# Substitutions in a minibinder against a Legionella regulatory protein

The target is a GGDEF-domain regulatory protein from Legionella, and the sequence used here may be just one domain of it.

Target sequence: MHLKQLIYTSKALPQVKTQDIEDIWEQSTVNNKKHGVTGVLLFNKFKFVQILEGDCAAISSLYHLITQDKRHHDVLLIGCQDIVERDFPFWSMGYIAEIMVNKSIILRYSSDEEFQPEQMKYESLRRMLIQLSASKLNMT

Starting binder, a 63-residue minibinder with three helices: MLTVEEAKEFVREQVKELKFNKEQLRVQIKGVEIGMYANAKNEEDRKEYRKMIKVAKEVLEEM

Backbone model:
């Protein structure tokens, strides 16, 4: 297996509903588990940021399906790279809701309070997603 | 980290800053519920998610 990691951003439709979020997550979880893919999906300020990890063929096939999904638009591939180990090995698809987002972590990797992941470097988004994933466990 | 009151004020600030209507906040609450099922590793994690879900629902009722 030749492990790849891929990050893309996209914009949700303004009329996104609870059923849309549930369907997106369920479909991603089923597809990822079937293909040995792991990752996390962030929904913040009507934008999606997703990181996917797995075999090259699986990642390519899943990204193709993602670009065809009508529940978002302006899909932008930030990058795809070889990895030696997964960052999210425990999750078929983790999910980070906007009201769980720690703004101080966003600002660590961005020059302003506006969330513009489509303008961020790959490594910045990767580290941001790792830290956002960890920080949700400290809501006490 | 966050008390119940701190978490509730955080949600109020997010609603105000992002100008969420009721439906948009409902989408966020669904997302936290999904995060609980997808991400939580133990009961301590689930309790933290349930706290956020509760306070967000209380803010929704204020709207």
């Amino acid at each position: 297996m030749h492990l790849k990691q891929l990050i893309y951003t996209s914009k949700a439709l303004p009329q996104v509903k609870t059923q849309d979020i549930e369907d997106i997550w369920e479909q991603s979880t089923v597809n990822n588990k079937k293909h040995g893919v792991t990752g996390v999906l962030l929904f913040n300020k009507f934008k999606f940021v997703q990181i996917l990890e797995g075999d090259c063929a699986a990642i390519s096939s899943l990204y193709h399906l993602i670009t065809q999904d009508k529940r978002h638009h302006d899909v932008l591939l930030i990058g795809c790279q070889d990895i030696v180990e997964r960052d999210f090995p425990f999750w078929s698809m983790g999910y980070i809701a906007e009201i769980m987002v720690n703004k101080s972590i966003i600002l660590r990797y961005s020059s302003d309070e506006e969330f513009q992941p489509e303008q961020m470097k790959y490594e910045s988004l990767r580290r941001m997603l790792i830290q956002l994933s960890a920080s949700k466990l400290n809501m006490t | 980290m966050l008390t119940v009151e701190e978490a509730k004020e955080f949600v109020r600030e997010q609603v105000k800053e992002l100008k969420f209507n009721k439906e948009q906040l409902r989408v966020q609450i669904k997302g936290v519920e999904i995060g609980m099922y997808a991400n939580a590793k133990n009961e301590e994690d689930r309790k933290e998610y349930r706290k956020m879900i509760k306070v967000a629902k209380e803010v929704l009722e204020e709207m």

The target's site includes a helix bearing Ile21 and Trp25, a stretch running from Trp91 through a strand to Ile99 and Met100, and the region from Ser133 to Met139. All structures and binding effects here are computed, and none has been tested experimentally. Each design is compared with the parent sequence, meaning the best one so far.

## N39Y

Binder Asn39, in helix 2, rests on target Trp91 and hydrogen-bonds to the Tyr95 backbone. How does N39Y affect binding strength?

Result: Predicted binding strength decreases. No reliable bound structure emerges, so the cause is uncertain, though a large, rigid ring may fit poorly here.

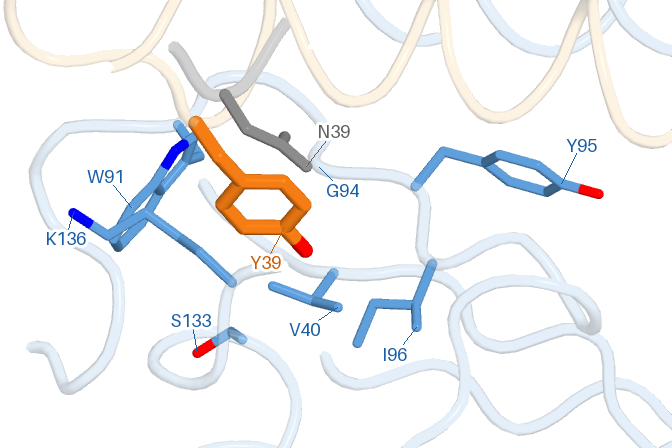
N39Y beside target Trp91, Tyr95 and Ile96, with the old side chain gray, the new one orange and target residues blue. Here and below, any dashes link polar atoms that lie close in one sampled model; the text follows the consensus of the predictions, so the two can differ.

## Q24M and K51L

Binder Gln24, in helix 2, lies against target Phe46, while Lys51, in helix 3, has no lasting contact. Is the Q24M/K51L design better, worse or a tie?

Result: A predicted tie. Met24 still meets Phe46 and Leu51 stays off the target, so the added hydrophobicity seems to find little use.

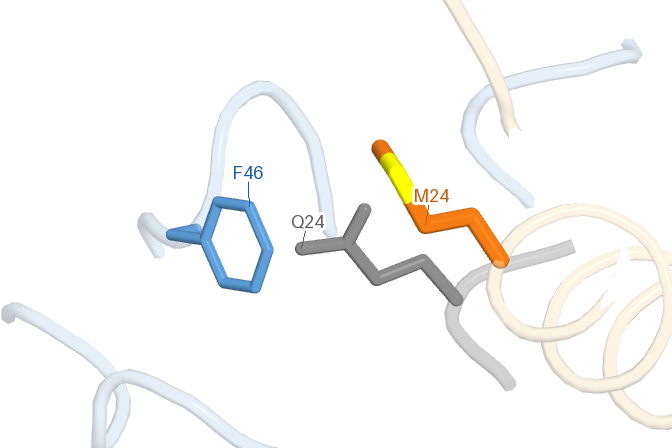
Q24M beside target Phe46.

## N39F

Is the binder improved by N39F, which replaces the asparagine touching target Trp91 and Tyr95?

Result: It appears not; predicted binding worsens. Phe39 reaches many target residues, including Val40, Trp91, Tyr95, Ile96 and Ser133, but loses the backbone hydrogen bond. The broader contact may not make up for that loss when the side chain is so rigid.

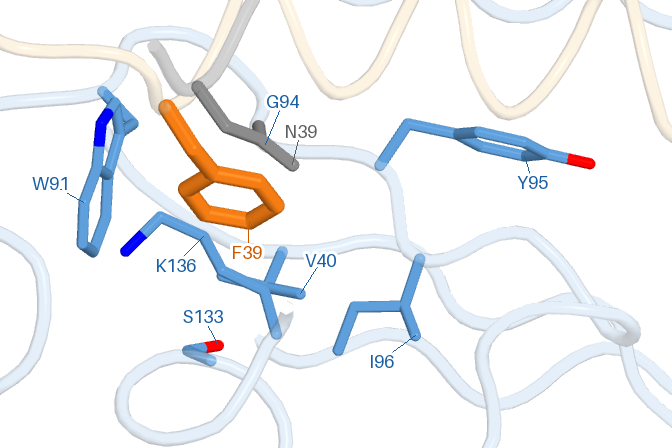
N39F among target Val40, Trp91, Tyr95, Ile96 and Ser133.

## Y49A

Binder Tyr49, in helix 3, leans on target Met100. What happens to affinity with Y49A?

Result: Predicted affinity falls. Ala49 no longer holds the target and the binder shifts. Its Phe10 now meets Met100, while its residue 28 loses a hydrogen bond to the target's Ile99 backbone. The tyrosine probably helps set the binder's position.

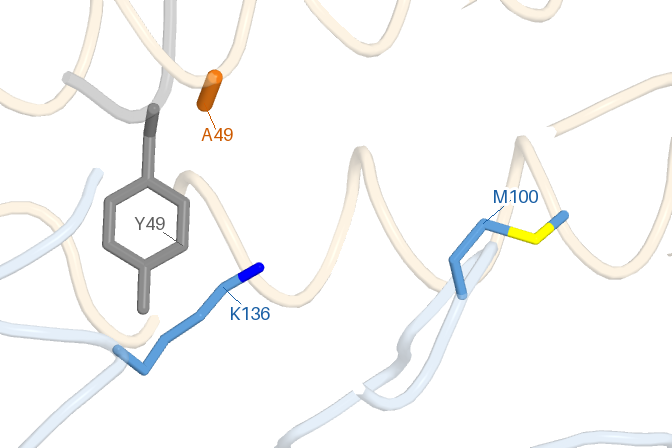
Y49A with target Met100 and Lys136.

## R26N and A38M

In binder helix 2, Arg26 grazes target Thr18, and Ala38 sits against Trp25 and Gly94. Does the R26N/A38M design bind more tightly or more loosely than the parent sequence?

Result: More loosely, by prediction. Asn26 makes no lasting contact, and Met38 keeps Trp25 but trades Gly94 for Met93. Crowding at position 38 is plausible, although either substitution could be responsible.

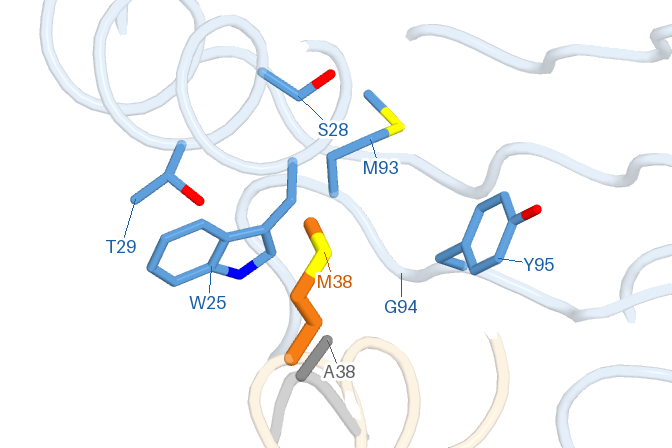
A38M near target Trp25, Met93 and Gly94.

## M52L

Binder Met52, in helix 3, touches target Met100 and Met139. Is it true that M52L strengthens binding?

Result: False; modeled binding gets weaker. Leu52 keeps both partners and adds target Leu137, so the contacts do not explain the decline.

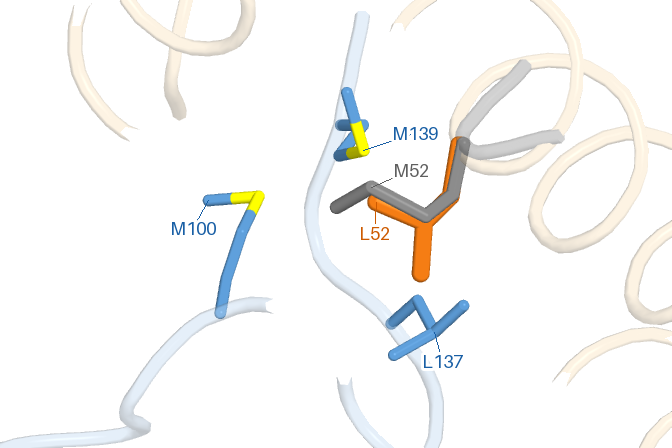
M52L with target Met100, Leu137 and Met139, the old binder overlaid on the new pose.

## F20L

Phe20, in a binder loop, only brushes target Glu98 and Ile99. What impact does F20L have on binding strength?

Result: Predicted strength is about the same. Leu20 has no consistent contact, suggesting that the ring's light touch contributes little.

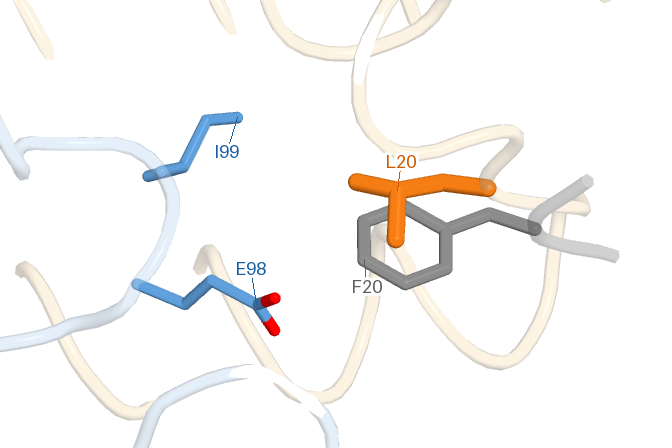
F20L near target Glu98 and Ile99.

## F10L and A56G

Binder Phe10, in helix 1, presses on target Ile99, which Ala56 in helix 3 just skims. Does F10L with A56G count as better, worse or a tie?

Result: A tie in the models. Leu10 meets target Met139 instead, Gly56 loses touch, and binder Phe20 picks up target Phe46. The new contacts may offset the lost ones.

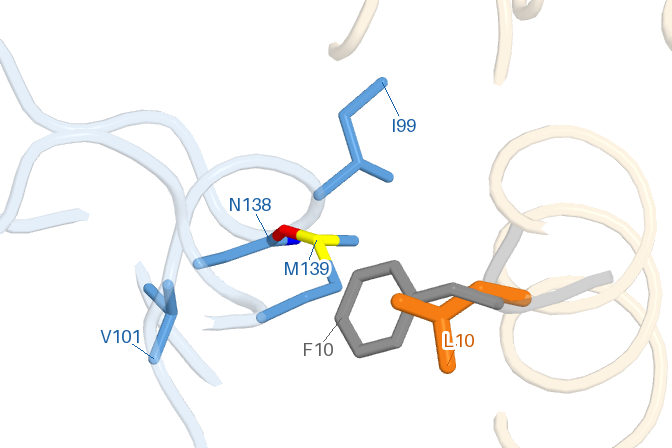
F10L with target Ile99 and Met139.

## N39M

Does N39M, replacing the asparagine that meets target Trp91 and the Tyr95 backbone, improve the binder?

Result: It appears so; predicted binding improves, and this design becomes the parent sequence. Met39 gives up the hydrogen bond but nestles against target Trp91, Gly94, Tyr95, Ile96 and Ser133. Its flexible, unbranched side chain probably follows this surface more comfortably than either aromatic ring.

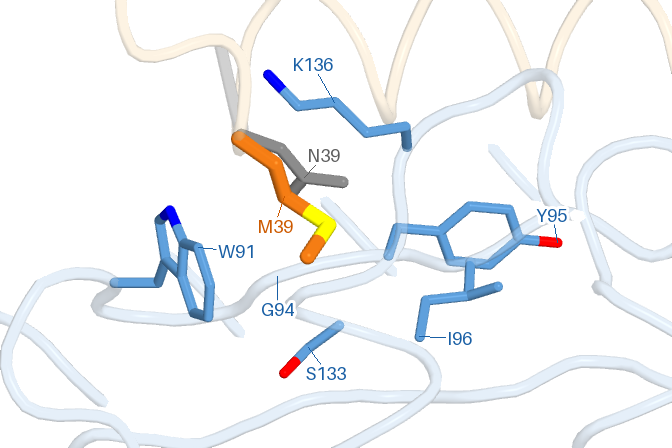
N39M among target Trp91, Gly94, Tyr95, Ile96 and Ser133.

## E23I

Binder Glu23, in helix 2, makes glancing contact with target Lys17 and Thr18. What does E23I do to affinity?

Result: Predicted affinity holds steady. Ile23 merely grazes target Val16, and binder Tyr37 loses contact with target Trp25. Position 23 seems too peripheral for a hydrophobic side chain to help.

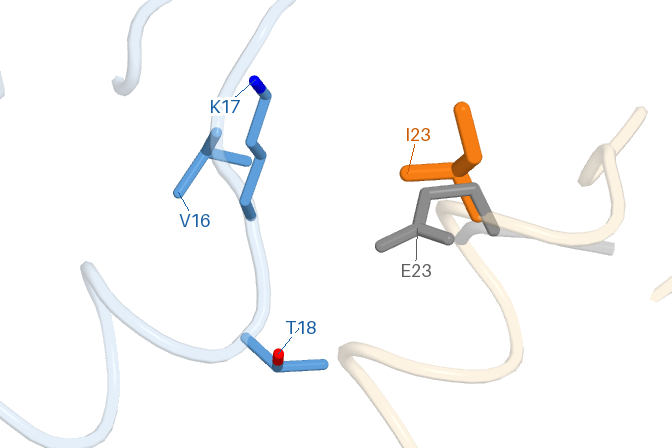
E23I near target Val16, Lys17 and Thr18.

## Q28S and G35S

In binder helix 2, Gln28 lies against target Glu98 and Ile99 and hydrogen-bonds to both backbones, while Gly35 scarcely reaches Tyr95. Is binding tighter or looser with Q28S and G35S?

Result: Tighter, as modeled, and both substitutions are carried forward. Ser28 keeps the Ile99 bond, and Ser35 adds one to the Tyr95 backbone. Binder Val11 and Gln14 also gain contact with Ile99, although a few contacts elsewhere disappear. Short hydroxyl side chains may suit a close approach to the target backbone, but this design cannot divide the credit.

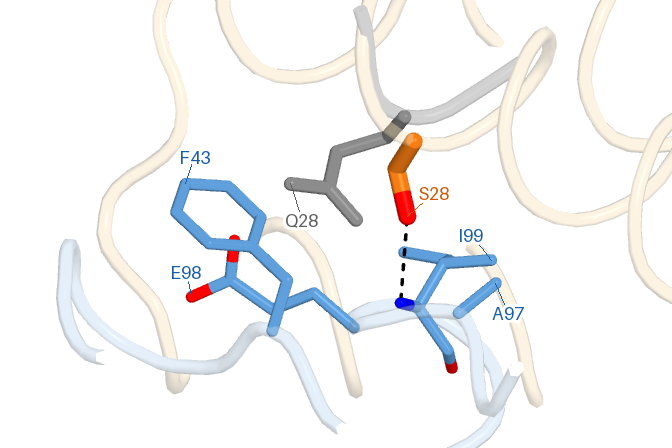
Q28S beside target Ala97, Glu98 and Ile99.

## S28N and S35G

Binder Ser28 and Ser35 hydrogen-bond to the backbones of target Ile99 and Tyr95, respectively. True or false: do S28N and S35G together strengthen binding?

Result: False; predicted binding weakens. Asn28 bonds to both the Glu98 and Ile99 backbones, but Gly35 cannot keep the Tyr95 bond, and binder Lys30 loses its salt bridge with target Glu22. Those losses or the extra bulk at position 28 could account for it.

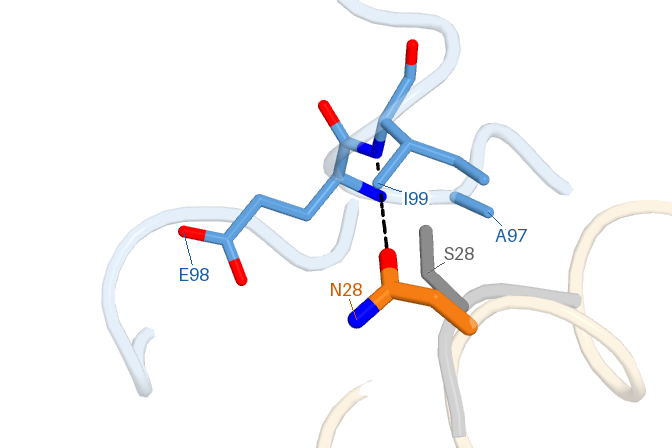
S28N beside target Ala97, Glu98 and Ile99.

## I34R and M39Y

In binder helix 2, Ile34 sits against target Ile21, Trp25 and Tyr95, and Met39 against Trp91, Gly94, Tyr95 and Ser133. How do I34R and M39Y affect binding strength?

Result: Predicted strength decreases sharply, with no dependable bound structure. Arginine brings charge to a hydrophobic patch, and tyrosine at 39 has already fared poorly alone, so both may contribute.

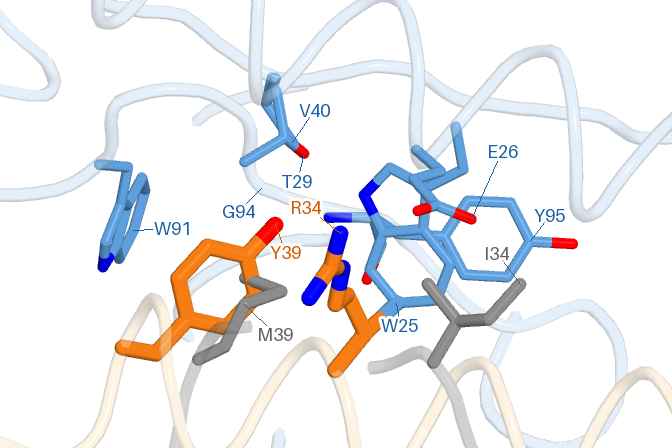
M39Y and I34R with target Trp25, Trp91, Gly94 and Tyr95.

## A38L and M39L

Binder Ala38 touches target Trp25, and neighboring Met39 lies along Trp91, Gly94, Tyr95 and Ser133. Is the A38L/M39L design better, worse or a tie?

Result: Far worse by prediction, and the binder cannot be placed with confidence. Leucine might crowd position 38 or, being branched, fit less well than methionine at 39. The two effects cannot be separated.

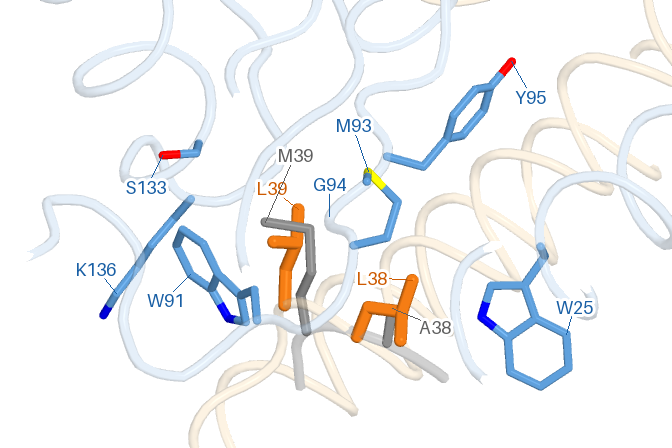
M39L and A38L with target Trp25, Trp91, Gly94 and Tyr95.

## A7G and A38R

Binder Ala7, in helix 1, has no regular target contact, while Ala38 rests on target Trp25. Is the binder improved by A7G and A38R?

Result: It appears not; predicted binding worsens greatly. Arg38 keeps Trp25 and hydrogen-bonds to target Thr29, but binder Gln24 loses target Phe46. A bulky residue at 38 may disturb the fit, and glycine may also destabilize helix 1.

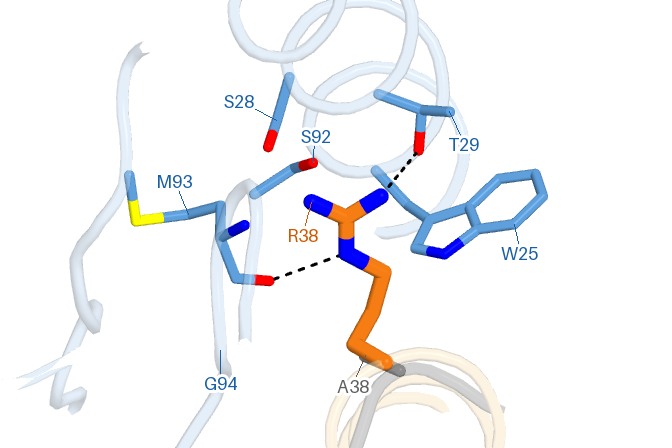
A38R near target Trp25 and Thr29.

## M1F and F20L

Binder Met1, at the chain's tip, brushes target Thr140, and Phe20 now rests on Glu98 and Ile99. What happens to affinity with M1F and F20L?

Result: Computed affinity holds steady. Phe1 grazes target Asn138, Leu20 only skims the old partners of Phe20, and binder Ser28 moves its hydrogen bond from Ile99 to Glu98. Both substituted positions seem tolerant.

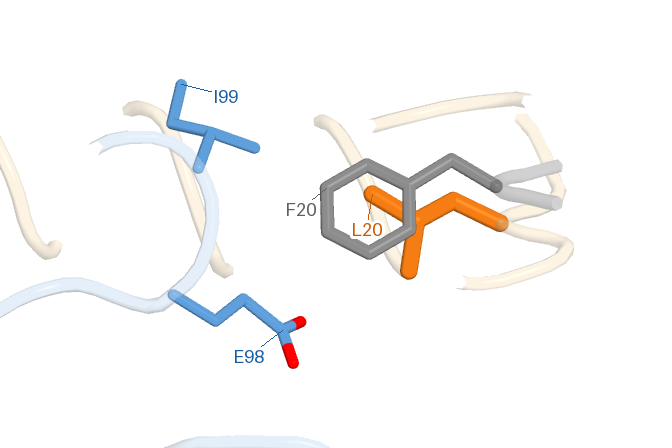
F20L near target Glu98 and Ile99.

## F10W and Q14K

In binder helix 1, Phe10 now touches target Met139, while Gln14 lies on Ile99 and hydrogen-bonds to the Ile99 and Val101 backbones. Does the F10W/Q14K design bind more tightly or more loosely?

Result: More tightly, by prediction, and it becomes the parent sequence. Trp10 keeps Met139, adds target Asn102 and hydrogen-bonds to the Ile99 backbone, which phenylalanine's ring cannot do. Lys14 retains the Ile99 contact and the Val101 bond. The indole's blend of bulk and a hydrogen-bond donor may help, but neither substitution is tested alone.

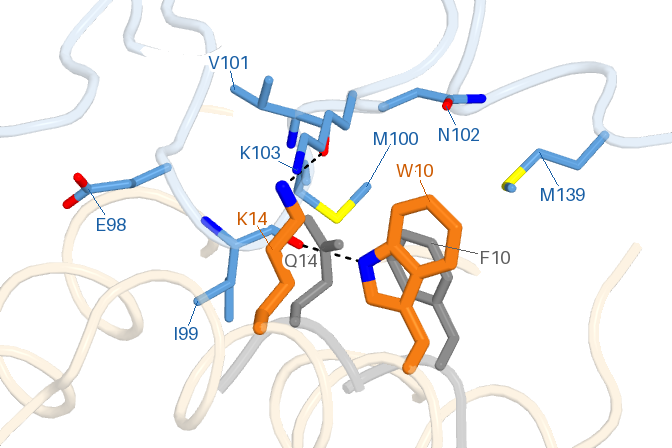
Q14K and F10W with target Ile99, Val101, Asn102 and Met139.

## S28Q

Binder Ser28 touches target Ile99 and hydrogen-bonds to its backbone. Is it true that S28Q, restoring the starting residue, strengthens binding?

Result: False; predicted binding gets weaker. Gln28 adds hydrogen bonds to target Glu98, yet binder Phe20 and Val32 both lose Ile99, and Val32 also loses target Ala97. The longer side chain may hold its neighbors away. As a lone substitution, it shows that the models prefer serine in this setting.

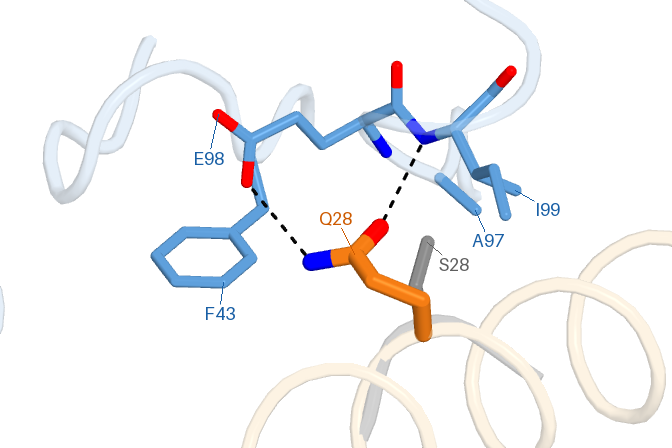
S28Q with target Ala97, Glu98 and Ile99.

## What the target wants from a binder

The best design carries F10W, Q14K, Q28S, G35S and N39M. Its modeled interface is confident, and it is predicted to bind far better than the starting binder.

Final sequence: MLTVEEAKEWVREKVKELKFNKEQLRVSIKGVEISMYAMAKNEEDRKEYRKMIKVAKEVLEEM

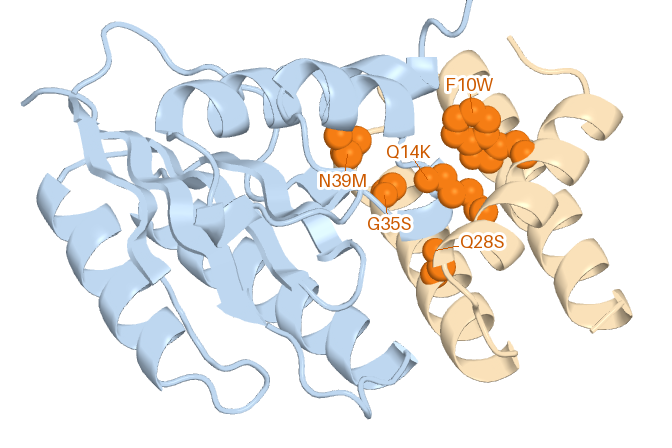
The whole final complex, with the target pale blue, the binder pale orange and side chains that differ from the start as orange spheres.

The predictions favor a closely fitted helix 2. At binder position 39, they prefer flexible methionine against target Trp91 and Tyr95 over asparagine or an aromatic ring. At 28, they prefer small, polar serine beside the target's Ile99 backbone. Ser35, which bonds to the target's Tyr95 backbone, arrives with that serine and has no separate test. Hydrophobic Ile34 and small Ala38 look worth keeping against target Trp25, although every design replacing them also carries another substitution.

On the flanking helices, the models favor Trp10 and Lys14 as a pair, offering nonpolar surface and hydrogen-bond donors to the target's Ile99 to Asn102 stretch. They also favor keeping aromatic Tyr49 and flexible Met52 against target Met100. Hydrophobic substitutions at binder positions 1, 20, 23, 24 and 51 bring no predicted gain.

The predictions argue against rings at 39, longer side chains at 28, shrinking Tyr49 to alanine and, less certainly, bulk at 38 or charge at 34. Extra contacts alone are a poor guide, since Phe39, Leu52 and Gln28 each touch more of the target than the residue they replace, yet each lowers predicted binding.